Engineer: This site on a bacterial DUF86 domain-containing protein mixes exposed hydrophobic side chains with lysines and an arginine. A binder has to cover the greasy patches without burying those positive charges unpaired.

The target sequence is: MNQKANKLLSFLNETIDYFLKKYKSIDKNRYFADRDARAILDKTINDIILCIVDICEEILKINNRTIPDTYKDTVLACYEFIGDLALKLAPLTKHRNETIHQYLKMNWYNIQIVKSKLPEIQDFLKKTQNIFNS

The starting minibinder, 83 residues long, is: DNESPEDRKILNMLLAENKAAEVQALISRMMKKPGVSKKSYEEFEKALKYVLQFMKDNGVEPDDEIVVSLKKLLKKVKKEKPQ

Predicted structure:
């Protein structure tokens, strides 16, 4: 039993539930007007994305694979283990360097994209749980 | 929901970037398989050109990392296409 993998899977599951709760309570207007609301959604999305990367790293490690230099390539390297989910989730790792006034709109719409990918993130959670328990 | 033309442009740009990244990864993986036909390479070229134009039409900048990566992949497709 991989204890690090179990902690990551539990964290991802809990963080998805937290994101859904906060997403329902923080609409667009509040996101733009309330610094704390922005911090909540931005941090939660980042935690989900980084946890996906960390889980992918664990899959690669237990299968004696090299860990790529970028988050995107780390997720893509899991294609043989998680299939098309690797293709669908890897784009979520993109870094953005925007000016401050465009940054808020870009972040809001990135949150909408992550929300739209929740079915794939849930499938990833289930599929990786099976990988670590086999 | 998209309430303004500006908001719709931002959403469309992000969706285009996400789809383009999926296409880039798929074609890259398919090219690693042995015995890829000339016809498949022609389809890869067509798809990459379409996605590059789609991203341009949706306001993705030419120096965006995915645009640069797609251009490099297109060059590789053209170079490796069977005679």
């Amino acid at each position: 039993m991989n204890q690090k993998a179990n902690k990551l899977l539990s964290f991802l599951n809990e963080t998805i539930d937290y994101f859904l709760k906060k997403y329902k309570s923080i609409d667009k207007n509040r996101y733009f007007a309330d610094r704390d609301a922005r911090a909540i959604l931005d941090k939660t999305i980042n935690d989900i994305i980084l946890c996906i990367v960390d889980i992918c790293e664990e899959i690669l490690k237990i299968n004696n694979r090299t860990i790529p230099d970028t988050y995107k390539d780390t997720v893509l390297a899991c294609y043989e283990f998680i299939g098309d989910l690797a293709l669908k989730l890897a784009p979520l790792t993109k870094h953005r360097n925007e000016t401050i006034h465009q940054y808020l709109k870009m972040n809001w719409y990135n949150i909408q994209i992550v929300k739209s990918k929740l079915p794939e993130i849930q499938d990833f959670l289930k599929k990786t749980q099976n990988i670590f328990n086999s | 929901d998209n309430e303004s033309p500006e908001d719709r442009k931002i959403l469309n740009m992000l969706l285009a970037e996400n789809k383009a990244a999926e296409v880039q990864a798929l074609i890259s993986r398919m090219m690693k398989k042995p015995g890829v036909s000339k016809k498949s390479y022609e389809e890869f070229e067509k798809a990459l050109k379409y996605v590059l134009q789609f991203m341009k039409d949706n306001g993705v900048e030419p120096d965006d990392e995915i645009v640069v990566s797609l251009k490099k992949l297109l060059k590789k497709v053209k170079k490796e296409k069977p005679q």

Analyst: All structures and changes in binding discussed here are computed, not measured. Each step is compared with the parent sequence, the best design so far.

Engineer: The first step is E17D/E22I, in binder helix 1. E17 lies against target K94 and forms a salt bridge with R96, while E22 rests on target L87 and K88. What happens?

Analyst: It ranks far worse, and no reliable binding pose emerges. The shorter aspartate may reach R96 poorly, but either mutation could be responsible.

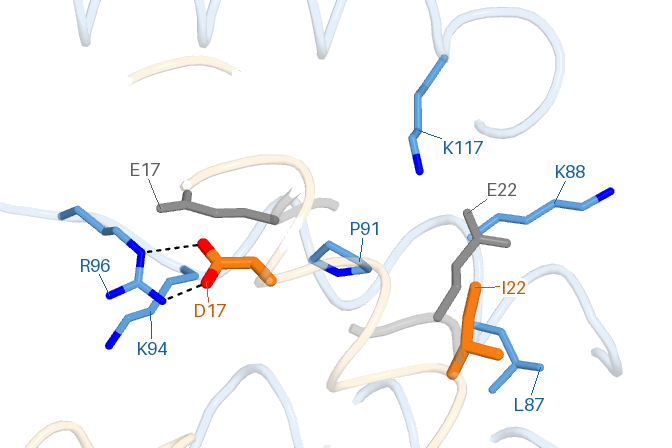
E17D/E22I near target L87, K88, K94 and R96, with old side chains gray, new ones orange and target residues blue. The close-ups each come from a single predicted structure, whose polar contacts are dashed; the text follows the consensus of the predictions, so the two can differ.

Engineer: What about E3M? Binder E3 sits in a loop, without lasting target contact.

Analyst: This is a much poorer predicted binder, with an uncertain placement. The contacts don't explain why.

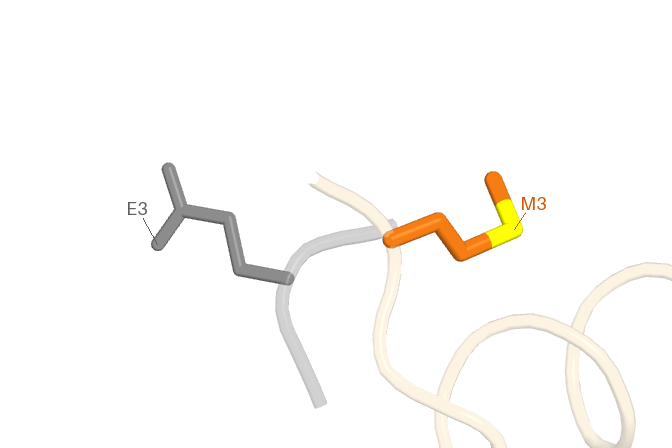
E3M laid onto the parent pose, with no target residue close enough to draw.

Engineer: And E22L alone, replacing the glutamate against target L87 and K88?

Analyst: It underperforms badly in silico and has no dependable pose. Both variants with a hydrophobic residue here fare poorly, so the negative charge may matter near K88.

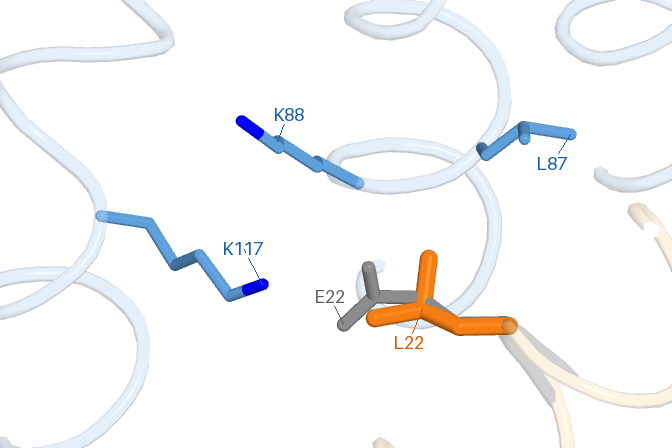
E22L laid onto the parent pose, beside target L87, K88 and K117.

Engineer: A25G removes a helix 1 methyl group that touches target L76. How does that compare?

Analyst: It ranks better and becomes the parent sequence. Glycine only grazes target L76 and L87, and binder L14 loses its contact with target R96. Glycine usually destabilizes helices, but the extra room may let this one settle differently.

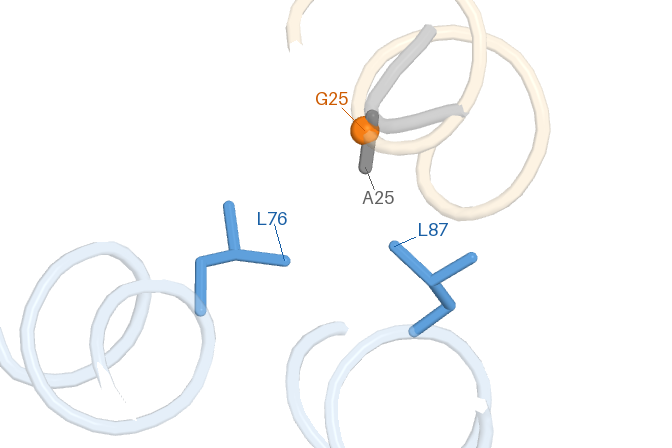
A25G beside target L76 and L87.

Engineer: Next is Q24I/R29Y, also in helix 1. Q24 hydrogen-bonds to target K72, and R29 brushes target L76, A77 and Y79.

Analyst: The pair is expected to be a much weaker binder, and its position on the target is unresolved. Isoleucine cannot keep the hydrogen bond, and tyrosine may fit poorly, but their effects can't be separated.

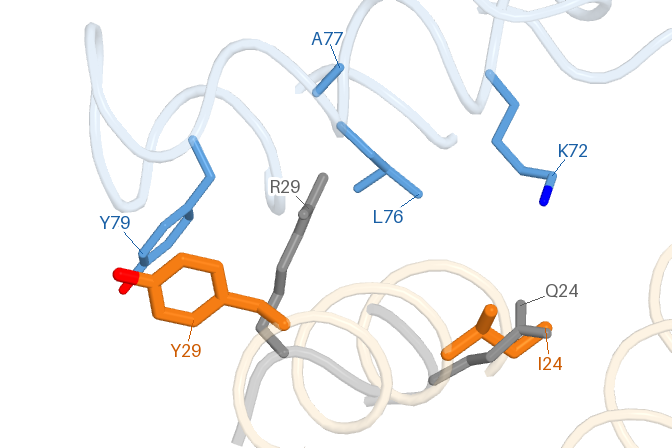
Q24I/R29Y with target K72, L76, A77 and Y79.

Engineer: I10, in binder helix 1, nestles against target Q102, K105 and M106. What does I10T do?

Analyst: The design ranks far worse, with no trustworthy pose. Threonine is smaller and more polar, so it probably covers the methionine and the lysine's carbon chain less well.

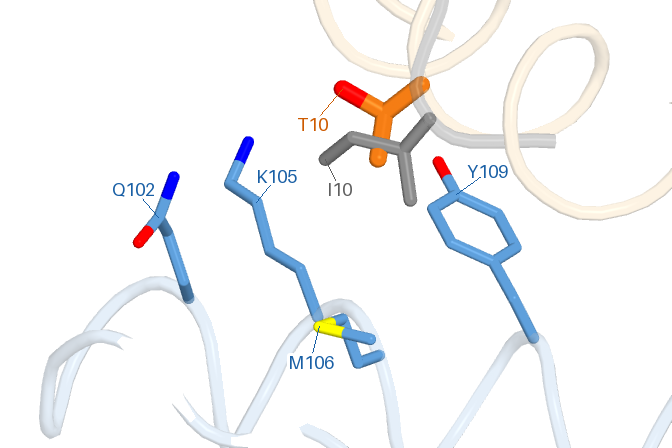
I10T among target Q102, K105, M106 and Y109.

Engineer: A21I enlarges a helix 1 residue that touches target P91. What is the result?

Analyst: It outperforms the parent sequence in silico and is carried forward. Isoleucine keeps P91 and reaches target K72, A90 and K94, apparently filling space that alanine leaves open. Binder I66 also gains contact with target K94, while binder L15 and E22 lose target I113 and K88, respectively.

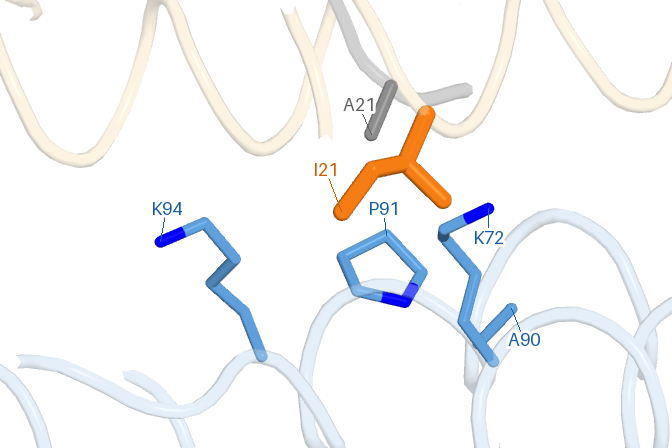
A21I with target K72, A90, P91 and K94.

Engineer: In binder helix 1, D7 forms salt bridges with target K28 and K105, and both touches and hydrogen-bonds to Y109. How does D7A fare?

Analyst: It is a far poorer predicted binder and cannot be placed reliably. Alanine offers neither charge nor a side-chain hydrogen bond, which likely explains the drop.

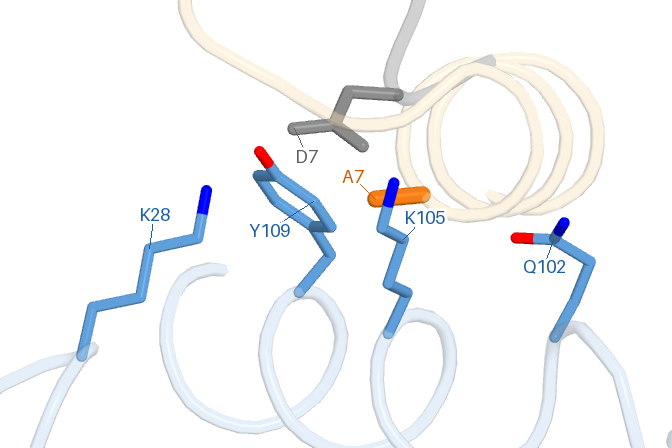
D7A laid onto the parent pose, near target K28, K105 and Y109.

Engineer: E3M comes up again, now alongside A25G and A21I. The loop glutamate still has no consistent target partner.

Analyst: This time it ranks better and is kept. Methionine lies against target Y109, and binder L11 gains contact with target I113. Covering the aromatic ring may help, but given the earlier result, any benefit seems to depend on the rest of the binder.

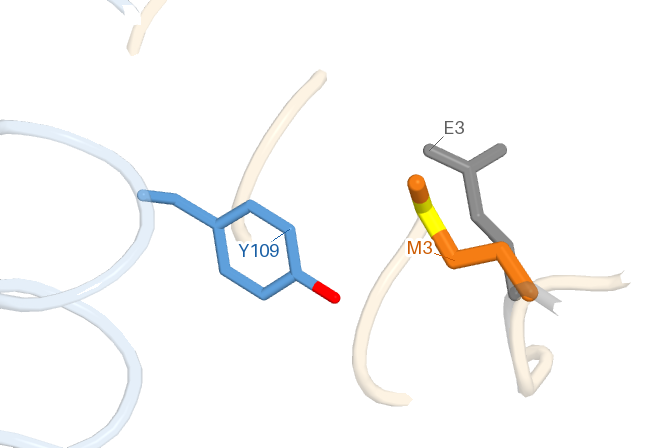
E3M beside target Y109.

Engineer: What about D7W, which puts a large ring where aspartate engages target K28, K105 and Y109?

Analyst: It underperforms severely in silico, leaving the pose in doubt. Added surface apparently cannot replace the carboxylate's polar interactions.

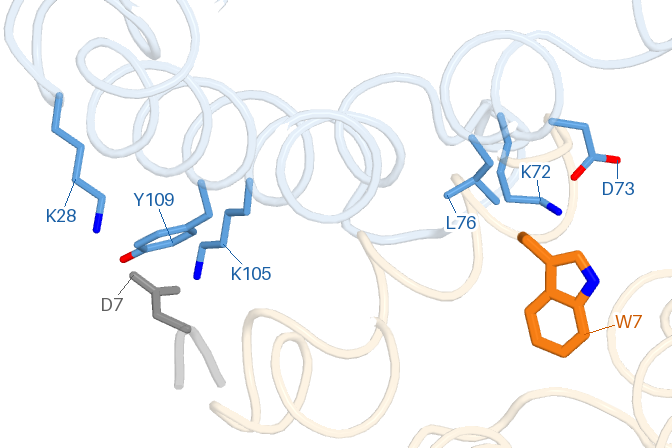
D7W laid onto the parent pose, with target residues including K28, K105 and Y109.

Engineer: Binder R29 now leans on target Y79 and hydrogen-bonds to it. What follows from R29I?

Analyst: The variant is expected to be a stronger binder and becomes the parent sequence. Isoleucine stays against Y79 without the hydrogen bond. A compact hydrophobic group may suit that ring, and shedding positive charge may help near so many target lysines.

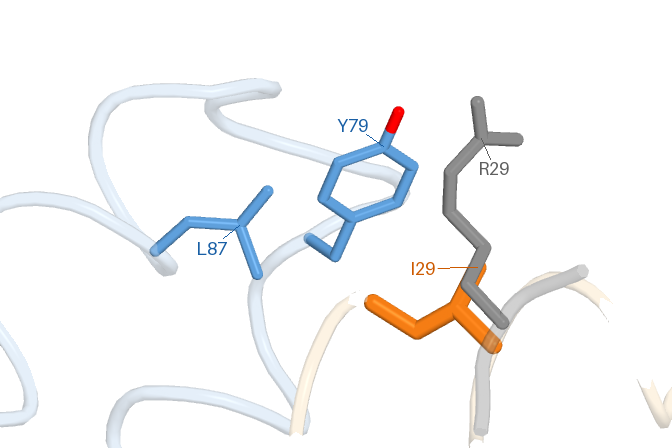
R29I with target Y79 and L87.

Engineer: The next step is I10S, replacing the isoleucine against target Q102, K105 and M106.

Analyst: That ranks worse. Serine makes only glancing contact with M106. As with threonine, lost hydrophobic coverage is the likely cause.

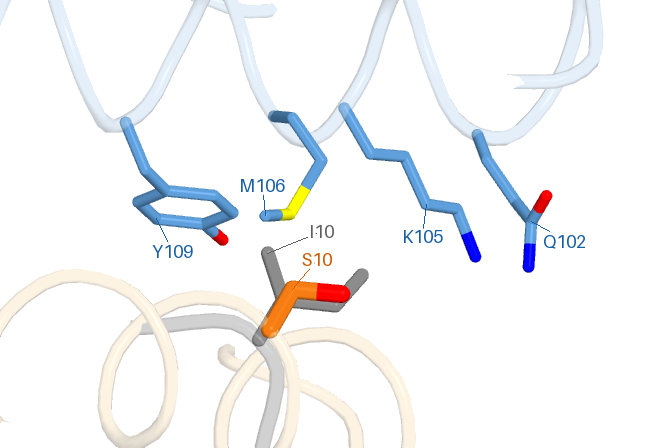
I10S among target Q102, K105, M106 and Y109.

Engineer: L11, in binder helix 1, sits against target Y109 and I113. Does L11Y change anything?

Analyst: It ranks about the same, so leucine stays. Tyrosine touches the same residues, suggesting that the ring fits but adds little.

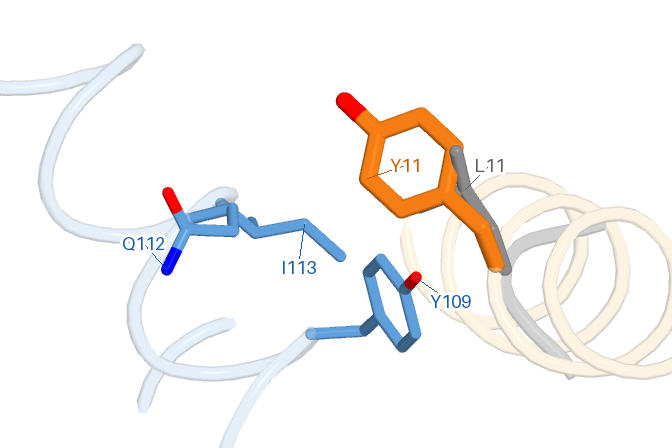
L11Y near target Y109, Q112 and I113.

Engineer: I66T/S69D changes binder helix 3, where I66 contacts target K94 and S69 just reaches target K72. How does it do?

Analyst: It is a better predicted binder, and both mutations are kept. T66 hydrogen-bonds to K94, and D69 forms a salt bridge with K72. Giving those lysines polar partners plausibly helps, though neither mutation can be credited alone.

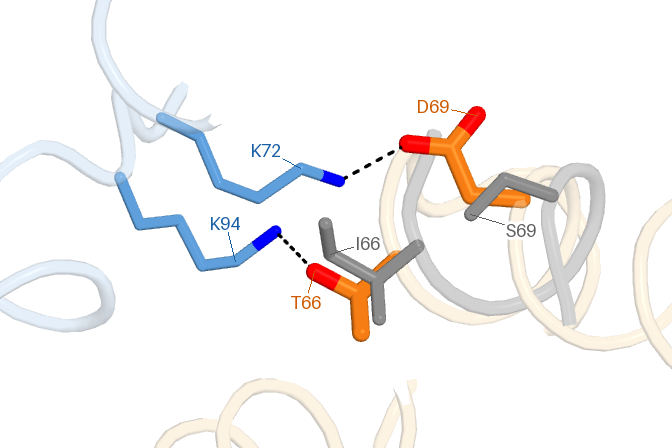
I66T/S69D with target K72 and K94.

Engineer: And D7L? The binder's aspartate still pairs with target K28 and K105 and hydrogen-bonds to Y109.

Analyst: This is expected to be a far weaker binder. Leucine retains only a nonpolar contact with K105, and binder L11 and L15 both lose target I113. Together with alanine and tryptophan, it suggests that the aspartate's polar network anchors this end of the helix.

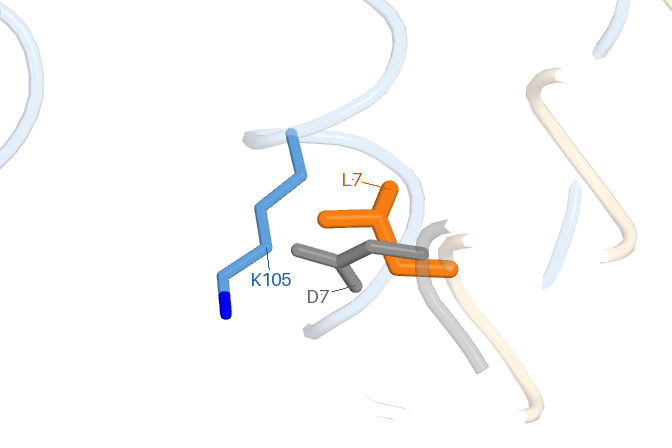
D7L beside target K105, with the old binder laid onto the new pose.

Engineer: L11V shortens the side chain lying on target Y109 and I113. What is the effect?

Analyst: It performs about as well in silico, and the parent sequence stands. Valine keeps Y109 but not I113, so this position appears tolerant of size.

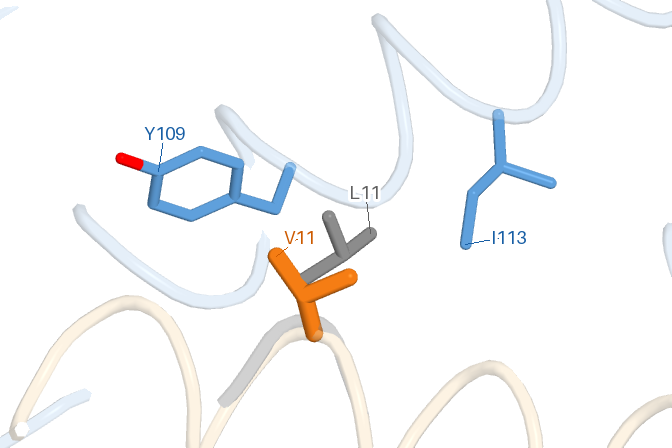
L11V with target Y109 and I113.

Engineer: Which design is best overall?

Analyst: The one carrying E3M/A21I/A25G/R29I/I66T/S69D. It ranks far better than the start, and its interface is predicted with confidence.

Its sequence is: DNMSPEDRKILNMLLAENKAIEVQGLISIMMKKPGVSKKSYEEFEKALKYVLQFMKDNGVEPDDETVVDLKKLLKKVKKEKPQ

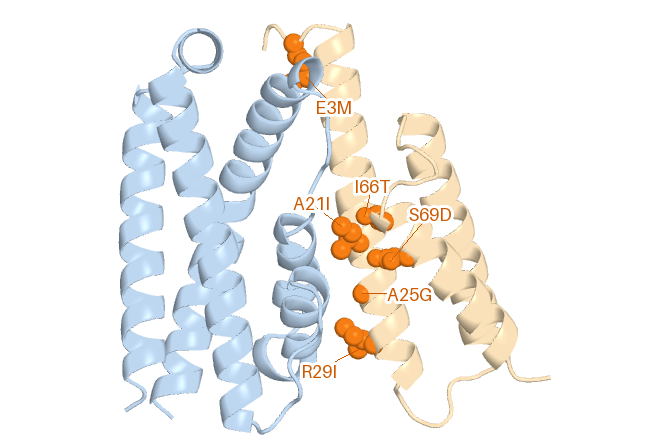
The whole final complex, with the target pale blue, the binder pale orange and side chains that differ from the start as orange spheres.

Engineer: So what does this target want from a binder?

Analyst: The predictions favor a helix with a hydrophobic face bordered by acidic groups. On that face, they prefer isoleucine at binder position 10 against target M106, at 21 against target P91, and at 29 against target Y79. Glycine ranks above alanine at binder position 25, while 11 accepts leucine, valine or tyrosine. Methionine at 3, against target Y109, is favored only in the background containing G25 and I21.

Among polar contacts, the clearest preference is for binder D7, facing target K28, K105 and Y109. Binder T66 and D69 are favored as a pair, meeting target K94 and K72. The predictions also support keeping binder E22 and, less certainly because neither changes alone, E17 and Q24, which engage target R96 and K72. They disfavor small polar residues at binder position 10 and hydrophobic replacements for the acids at 7 and 22.